Designing a nanobody against poly [ADP-ribose] polymerase

A protein surface that mixes greasy side chains, charged groups and exposed backbone poses an awkward chemical problem. Covering the greasy parts is generally favorable, but any polar group buried along the way loses its water and needs a new partner. The site considered here, on poly [ADP-ribose] polymerase from the fish group Clupeocephala, is such a surface. Every structure and binding effect described below comes from computation, and none has been measured.

The target sequence, which may be a single domain of the protein, is: YQTEYCLGNTAARCSRYLKSYIMYHGTTLQNAIRIMNEGFSPSYDGMLGPGVYVTRSFEKASHYPVNSNGERLAVLKLVVRVGRVKRINYQDHPLQKTWYRYGYDTAWVPPNCGMVNSGLEENCVYDPRRITVLDVIPNNRFW

The starting binder is a nanobody of 113 residues: EVQLVESGGGVVQPGGSLRLSCVASRISYSILTAAWYRQTPGNQRDWLATIFESGLTFYADSVKGRFTVSRDNAKNTVYLQMNSLRPEDTALYYCRDARYDYWGQGTLVTVSS

Co-folded model of the target and the binder:
């Protein structure tokens, strides 16, 4: 993401604003079906504030949801149009939960920056319309 | 640049069937996750069906049981089999590639007695 910010006022399209990334979202199979019909529902109490939480790490996504009560699980393969990305790389960053009010479309916690115990990245996308589902992958974790 | 090309539209009586086809303008481009939409004048495009890279399929309630989406990977073609057609199915039908948001120009289906 770092080199993808448009610096200065260029009149031409900035490729960073058009960048799409393959990302993943772990959920129950039943919720995946609901998402296909109704779209994503934003989380409002996450570390990065309101939005849809997604990651480029399949491994991270495969461990969600944490508490499934034995329900069938799935990982959604996504394409995400990230828009303007705000890097949030330390706890209590001034924009940690308010970045979307400042013209950012996605908040990003970089890997290994000390904000998450796993060291794996996290993204929060404010507008669910930036997210398109490409596949539903069965999550065959054994309990 | 890739464009999708729909074909198979036409005029059919109520209760009839049509099969729509969707191919990419470049033979090197593989259509993996694709969706079908339809549009009537003055309205937004309505989602109908999706086939994912895995081959899983999902349908809107309005067409479930009547329409079947499929993909022939050897021919790099996505199909929409439409059965038990009704006058309200009259629309311009579009194929969409979900990864890069490629669209076709649409193929017209008219269901009239």
């Amino acid at each position: 993401y770092q080199t993808e910010y448009c610096l200065g006022n260029t009149a031409a399209r900035c490729s960073r604003y058009l960048k799409s990334y393959i990302m993943y979202h772990g959920t129950t199979l039943q919720n995946a079906i609901r998402i296909m019909n109704e779209g994503f529902s934003p989380s409002y109490d996450g570390m990065l504030g309101p939005g849809v939480y997604v990651t480029r790490s399949f491994e991270k996504a495969s461990h969600y949801p944490v508490n499934s009560n034995g329900e069938r699980l799935a990982v959604l393969k996504l394409v995400v149009r990230v828009g303007r990305v705000k890097r949030i790389n330390y706890q209590d960053h001034p924009l940690q939960k308010t970045w979307y009010r400042y013209g950012y479309d996605t908040a990003w916690v970089p890997p290994n920056c000390g904000m998450v115990n796993s060291g794996l990245e996290e993204n929060c996308v404010y507008d669910p319309r930036r997210i398109t589902v490409l596949d539903v992958i069965p999550n065959n974790r054994f309990w | 640049e890739v464009q999708l090309v729909e074909s198979g539209g036409g005029v059919v009586q109520p209760g009839g069937s049509l099969r729509l086809s969707c191919v990419a303008s470049r033979i090197s481009y593989s259509i993996l996750t694709a969706a079908w939409y339809r549009q009537t004048p003055g309205n937004q495009r309505d989602w109908l069906a999706t086939i994912f890279e895995s081959g899983l399929t999902f349908y809107a309630d309005s067409v479930k049981g009547r329409f079947t989406v499929s993909r022939d990977n050897a021919k790099n073609t996505v199909y929409l089999q439409m059965n038990s057609l009704r006058p309200e199915d009259t629309a311009l039908y579009y194929c969409r590639d979900a990864r890069y948001d490629y669209w076709g120009q649409g193929t017209l289906v008219t269901v009239s007695s």

Numbering runs sequentially along each chain and follows no antibody scheme. On the target, strands supply I22, K77, V79 and the stretch from T132 to V136, while M36 and N37 lie in a helix.

The starting nanobody uses all three of its binding loops. T33 in CDR1 meets target L134, and R99 in CDR3 rests against target I22, V79 and L134. In CDR2, F52 spans helix and strand, E53 and S54 face the target's charged residues, and F58 lies on the helix. Each variant adds one mutation to the template, meaning the best design so far, and is compared with it.

What happens with F to Y at position 52, in CDR2? The modelled interface improves, and this variant becomes the template. Tyrosine keeps the aromatic ring and adds a hydroxyl, and it touches the same target residues as before: M36, V133, L134 and D135. The new contacts appear elsewhere, as binder E53 settles against target D135 and binder F58 reaches target N37. The benefit may therefore come from a small adjustment in how the loop sits.

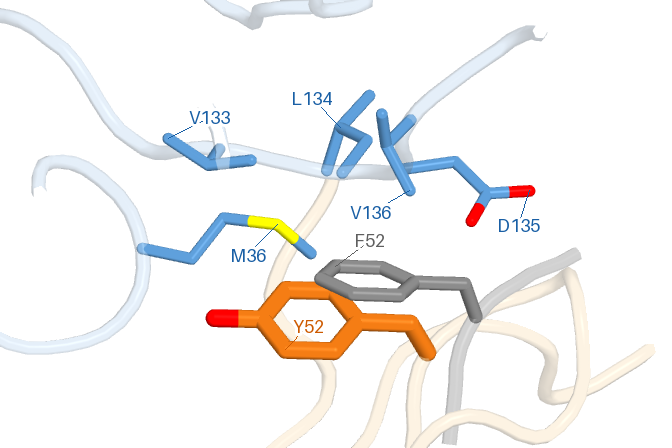
F to Y at position 52, with the old side chain in gray, the new one in orange, and target M36, V133, L134, D135 and V136 in blue. Only one of the repeated predictions is pictured each time, with dashes for its possible hydrogen bonds; the text follows the consensus of the predictions, so the two can differ.

How does S to R at position 54, in the same loop, fare? The modelled interface deteriorates sharply. Serine hydrogen bonds to target D135 through both its backbone and its side chain. Arginine might seem a natural partner for an aspartate, but the variant has no reliable predicted pose. Its long side chain probably cannot reproduce the close geometry of the small hydroxyl.

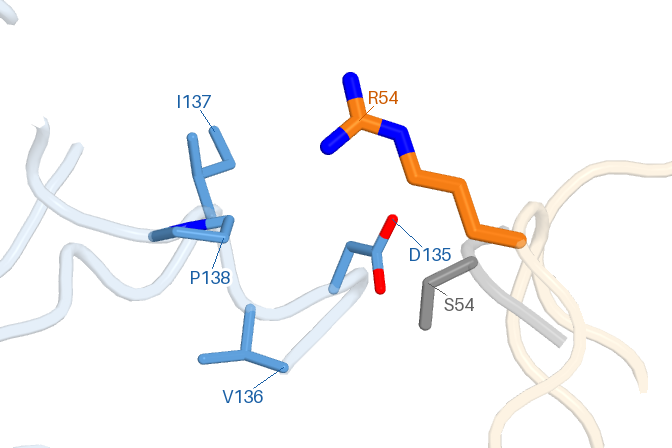
S to R at position 54, overlaid on the template's pose, with target D135, V136, I137 and P138.

What about D to W at position 101, in CDR3? Here the modelled interface deteriorates. The aspartate has no consistent contact with the target, whereas tryptophan lies against target R81 and T132. At the same time, binder R99 loses its contact with target I22. The bulky ring may gain its foothold at the expense of the rest of the loop, so added contact need not mean a better design.

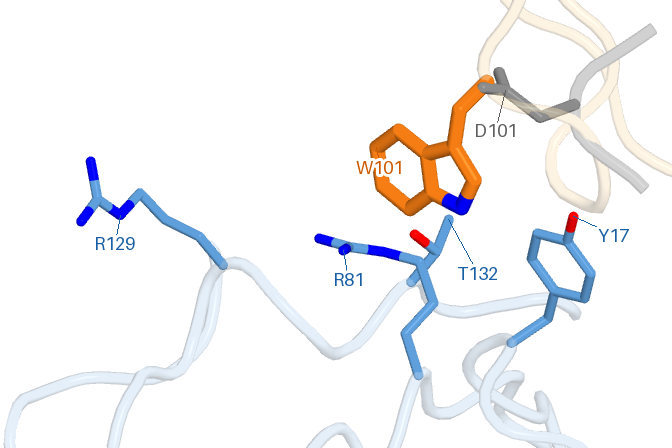
D to W at position 101, with target Y17, R81, R129 and T132.

What does R to L at position 99 do to CDR3? It brings a large deterioration in the modelled interface. In the template, arginine leans on target I22 and L134, both hydrophobic, yet with leucine the binder can no longer be placed with confidence. Arginine has a long, flexible hydrocarbon stem and a tip that is comfortable in water, and shorter, branched leucine may lack the reach or shape to replace it.

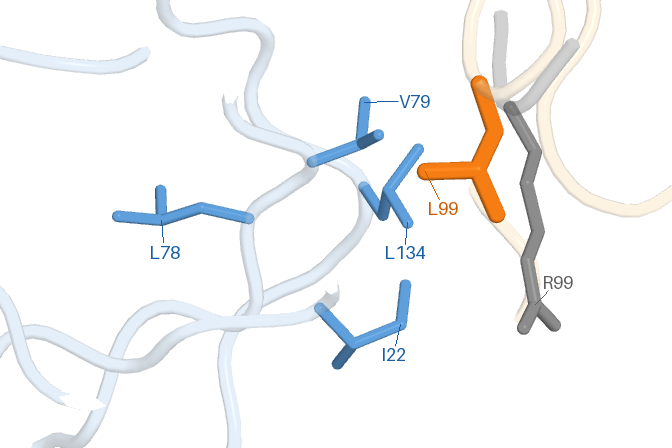
R to L at position 99, overlaid on the template's pose, with target I22, L78, V79 and L134.

Does L to F at position 56, in CDR2, make a difference? The modelled interface is essentially unchanged, and the template keeps leucine. Both side chains rest on target M36. The ring finds no additional partner, which suggests that either hydrophobic residue does the same job.

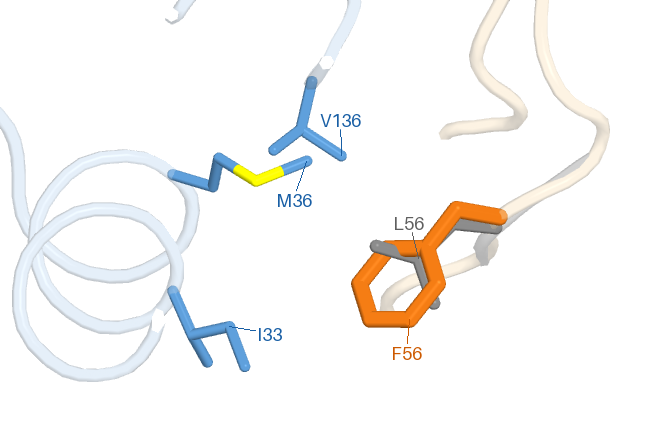
L to F at position 56, with target I33, M36 and V136.

What follows from Y to R at position 52? The modelled interface deteriorates severely. The tyrosine ring covers target M36 and the strand from V133 to D135, while the arginine variant finds no dependable pose. Although target D135 offers an opposite charge, the patch is mostly nonpolar and probably suits a broad ring better than a flexible, charged chain.

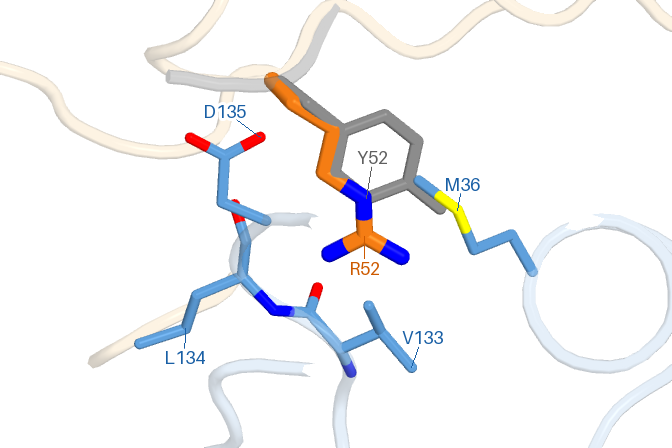
Y to R at position 52, overlaid on the template's pose, with target M36, V133, L134 and D135.

How does CDR3 respond to A to P at position 98? The result is a much poorer modelled interface. Alanine only grazes target V79, T132 and L134, so those contacts hardly explain why the pose becomes uncertain with proline. One possibility is that proline, which restricts the backbone and removes its amide hydrogen, changes the shape of the loop beside binder R99.

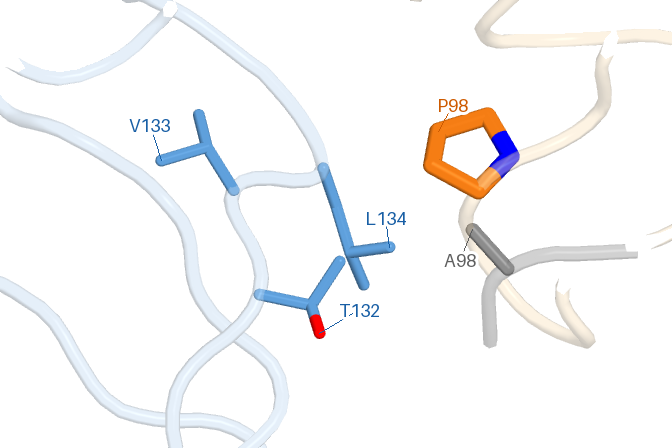
A to P at position 98, with target T132, V133 and L134.

And S to D at position 54? The modelled interface deteriorates greatly. The serine hydroxyl that bonds to target D135 gives way to a carboxylate, and no trustworthy pose emerges. Repulsion between the two aspartates is plausible. Since arginine also does badly here, the position seems to need a small hydrogen bond donor more than a charge of either sign.

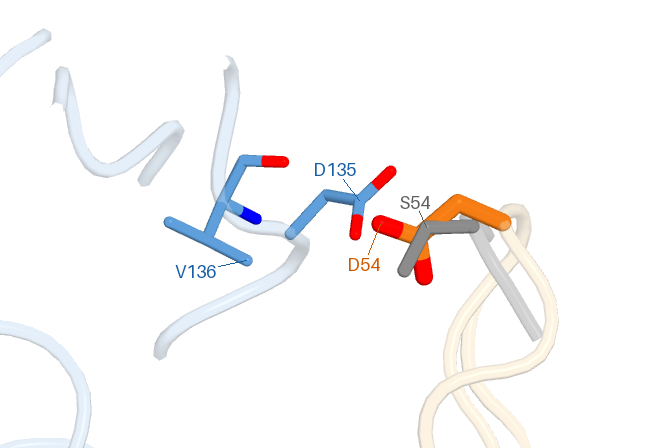
S to D at position 54, overlaid on the template's pose, with target D135 and V136.

What is the effect of L to S at position 56? A steep deterioration of the modelled interface follows. Leucine sits against target M36, and with small, polar serine the binder's placement is unresolved. Taken together with the tolerated phenylalanine, this suggests that the position needs hydrophobic bulk next to the methionine, with some freedom in its shape.

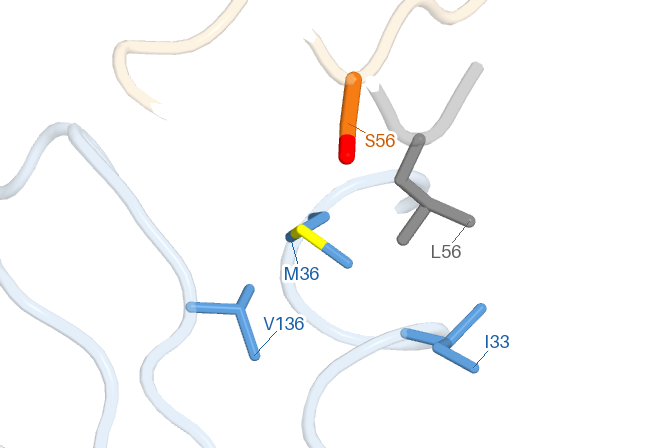
L to S at position 56, with target I33, M36 and V136.

How does T to M at position 33, in CDR1, turn out? The modelled interface deteriorates by a wide margin. Threonine both touches target L134 and hydrogen bonds to its backbone, whereas methionine yields no convincing pose. Methionine could suit a leucine neighbor, but it is longer and has no hydroxyl, so it probably crowds the strand while leaving a backbone group without its partner.

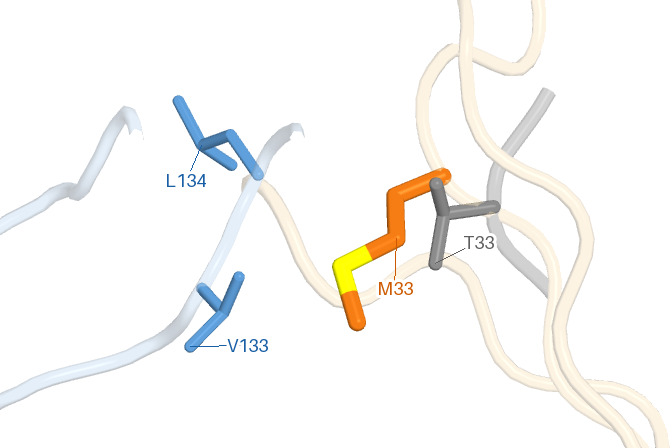
T to M at position 33, with target V133 and L134.

Where does Y to I at position 52 lead? It leads to a far weaker modelled interface. The ring's contacts with target M36, V133, L134 and D135 give way to an uncertain arrangement. Hydrophobic character alone is apparently insufficient. With phenylalanine and tyrosine both supporting a pose, and neither isoleucine nor arginine doing so, the likely requirement is a flat aromatic surface.

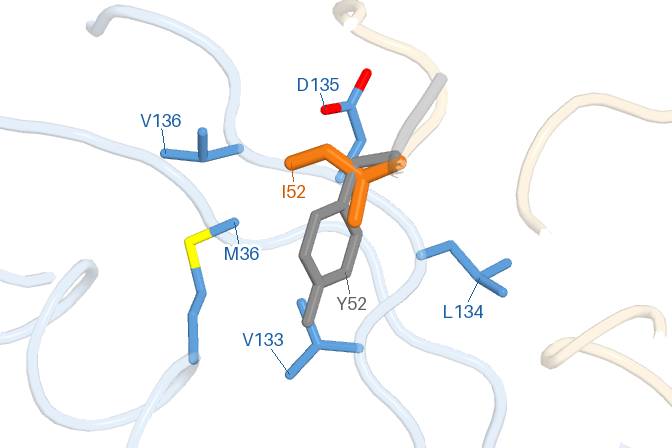
Y to I at position 52, overlaid on the template's pose, with target M36, V133, L134, D135 and V136.

What comes of E to T at position 53, in CDR2? The modelled interface deteriorates heavily. Glutamate forms a salt bridge with target K77, although it also lies against the like-charged target D135. Threonine removes the attraction and the possible repulsion together, and leaves the pose in doubt. The salt bridge appears to be the more important of the two.

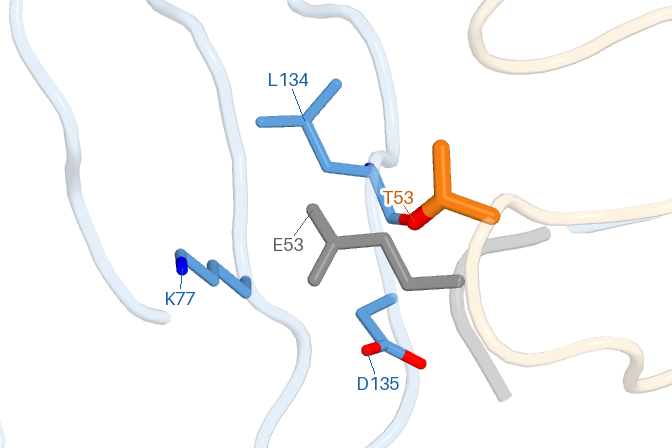
E to T at position 53, with target K77, L134 and D135.

How about E to H at position 53? This too makes the modelled interface much worse, with no well-defined pose. Histidine can form hydrogen bonds, but it is mostly neutral and presumably cannot replace a carboxylate as the partner of target K77.

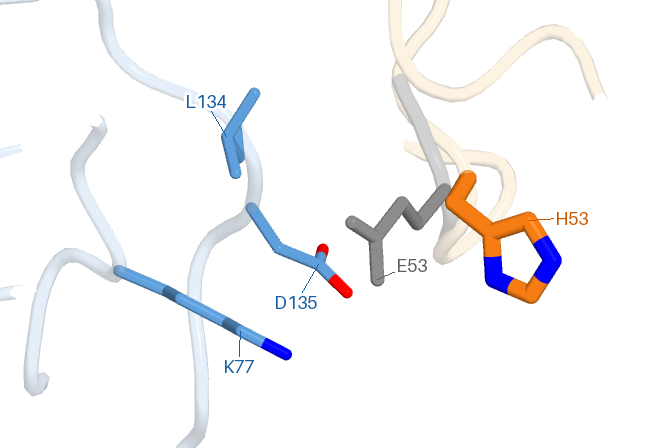
E to H at position 53, with target K77, L134 and D135.

What if the charge is reversed, with E to R at position 53? The modelled interface deteriorates drastically. Arginine could in principle pair with target D135, but no credible pose supports that idea. It also puts a positive charge where glutamate meets target K77, probably turning an attraction into a repulsion.

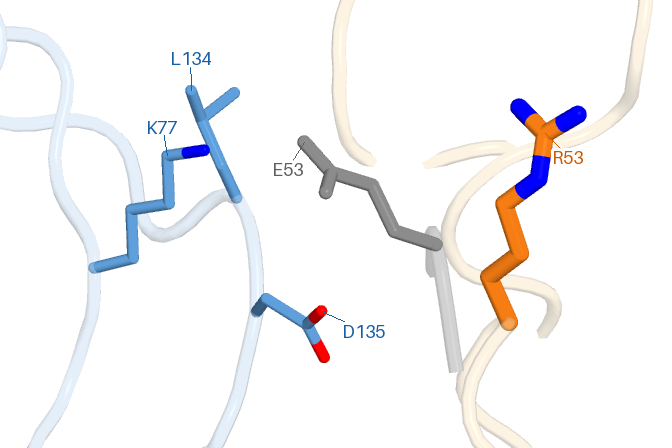
E to R at position 53, with target K77, L134 and D135.

What does trimming the side chain, E to A at position 53, do? Again the modelled interface deteriorates sharply, and the binder has no secure placement. Alanine is unlikely to clash with anything, so the simplest reading is that something useful has been removed. The lost salt bridge to target K77 would account for threonine, histidine, arginine and alanine alike.

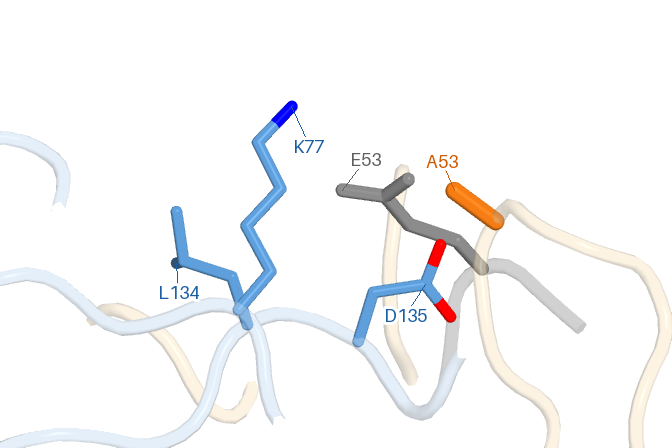
E to A at position 53, with target K77, L134 and D135.

What happens with F to R at position 58, in CDR2? The modelled interface improves, and the variant becomes the template. Phenylalanine lies against target I33, M36 and N37. Arginine gives up the I33 contact but stays against M36, and it adds hydrogen bonds to the M36 backbone and to N37. Its stem seems to preserve some of the nonpolar contact while its tip satisfies polar groups that a phenyl ring can only cover.

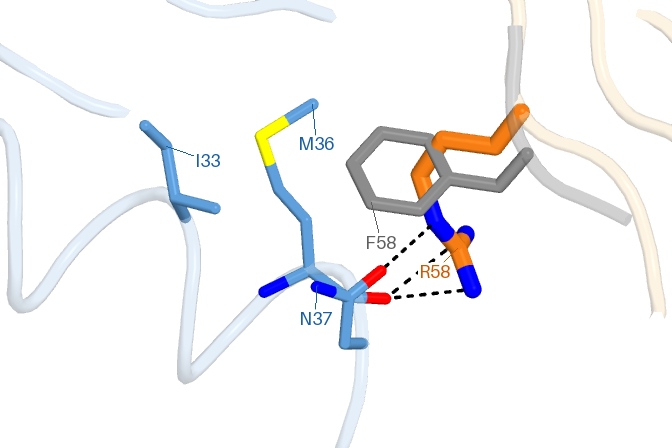
F to R at position 58, with target I33, M36 and N37.

The best design overall carries two mutations, F to Y at position 52 and F to R at position 58. Its modelled interface is far better than that of the starting nanobody and is predicted with confidence. It also shows a backbone-to-backbone hydrogen bond between binder E53 and target L134.

Its sequence is: EVQLVESGGGVVQPGGSLRLSCVASRISYSILTAAWYRQTPGNQRDWLATIYESGLTRYADSVKGRFTVSRDNAKNTVYLQMNSLRPEDTALYYCRDARYDYWGQGTLVTVSS

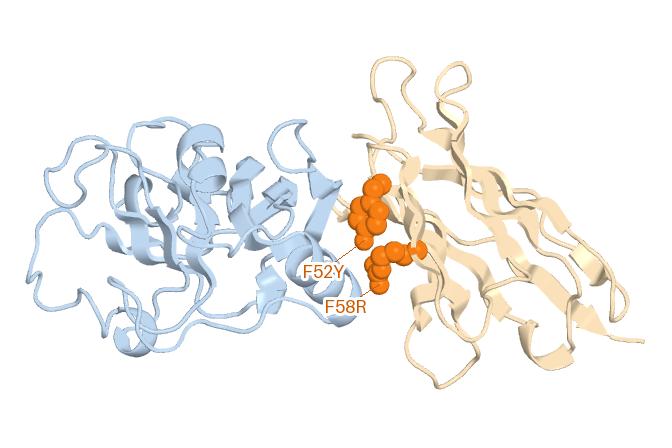
The whole final complex, with the target in pale blue, the binder in pale orange, and the mutated side chains Y52 and R58 as orange spheres.

What this target wants, according to the predictions, is a binder that engages both the strand around target L134 and D135 and the helix at target M36 and N37, chiefly through CDR2. On the binder, they favor an aromatic ring at position 52, preferably tyrosine, and a sizeable hydrophobic residue such as leucine or phenylalanine at 56. Around these they favor closely matched polar groups: threonine at 33 for the target's L134 backbone, glutamate at 53 for its K77, serine at 54 for its D135, and arginine at 58 for its helix. In CDR3, they favor keeping arginine at 99 against target I22 and L134.

The predictions disfavor losing the ring at binder position 52, the negative charge at 53 or the hydrophobic bulk at 56. They also argue against a charge at 54, methionine at 33, proline at 98, leucine at 99 and tryptophan at 101. A nearby opposite charge is a poor guide on its own: arginine does badly at 52, 53 and 54, all beside target D135, and improves the modelled interface at 58, where it can both rest on the helix and hydrogen bond to it.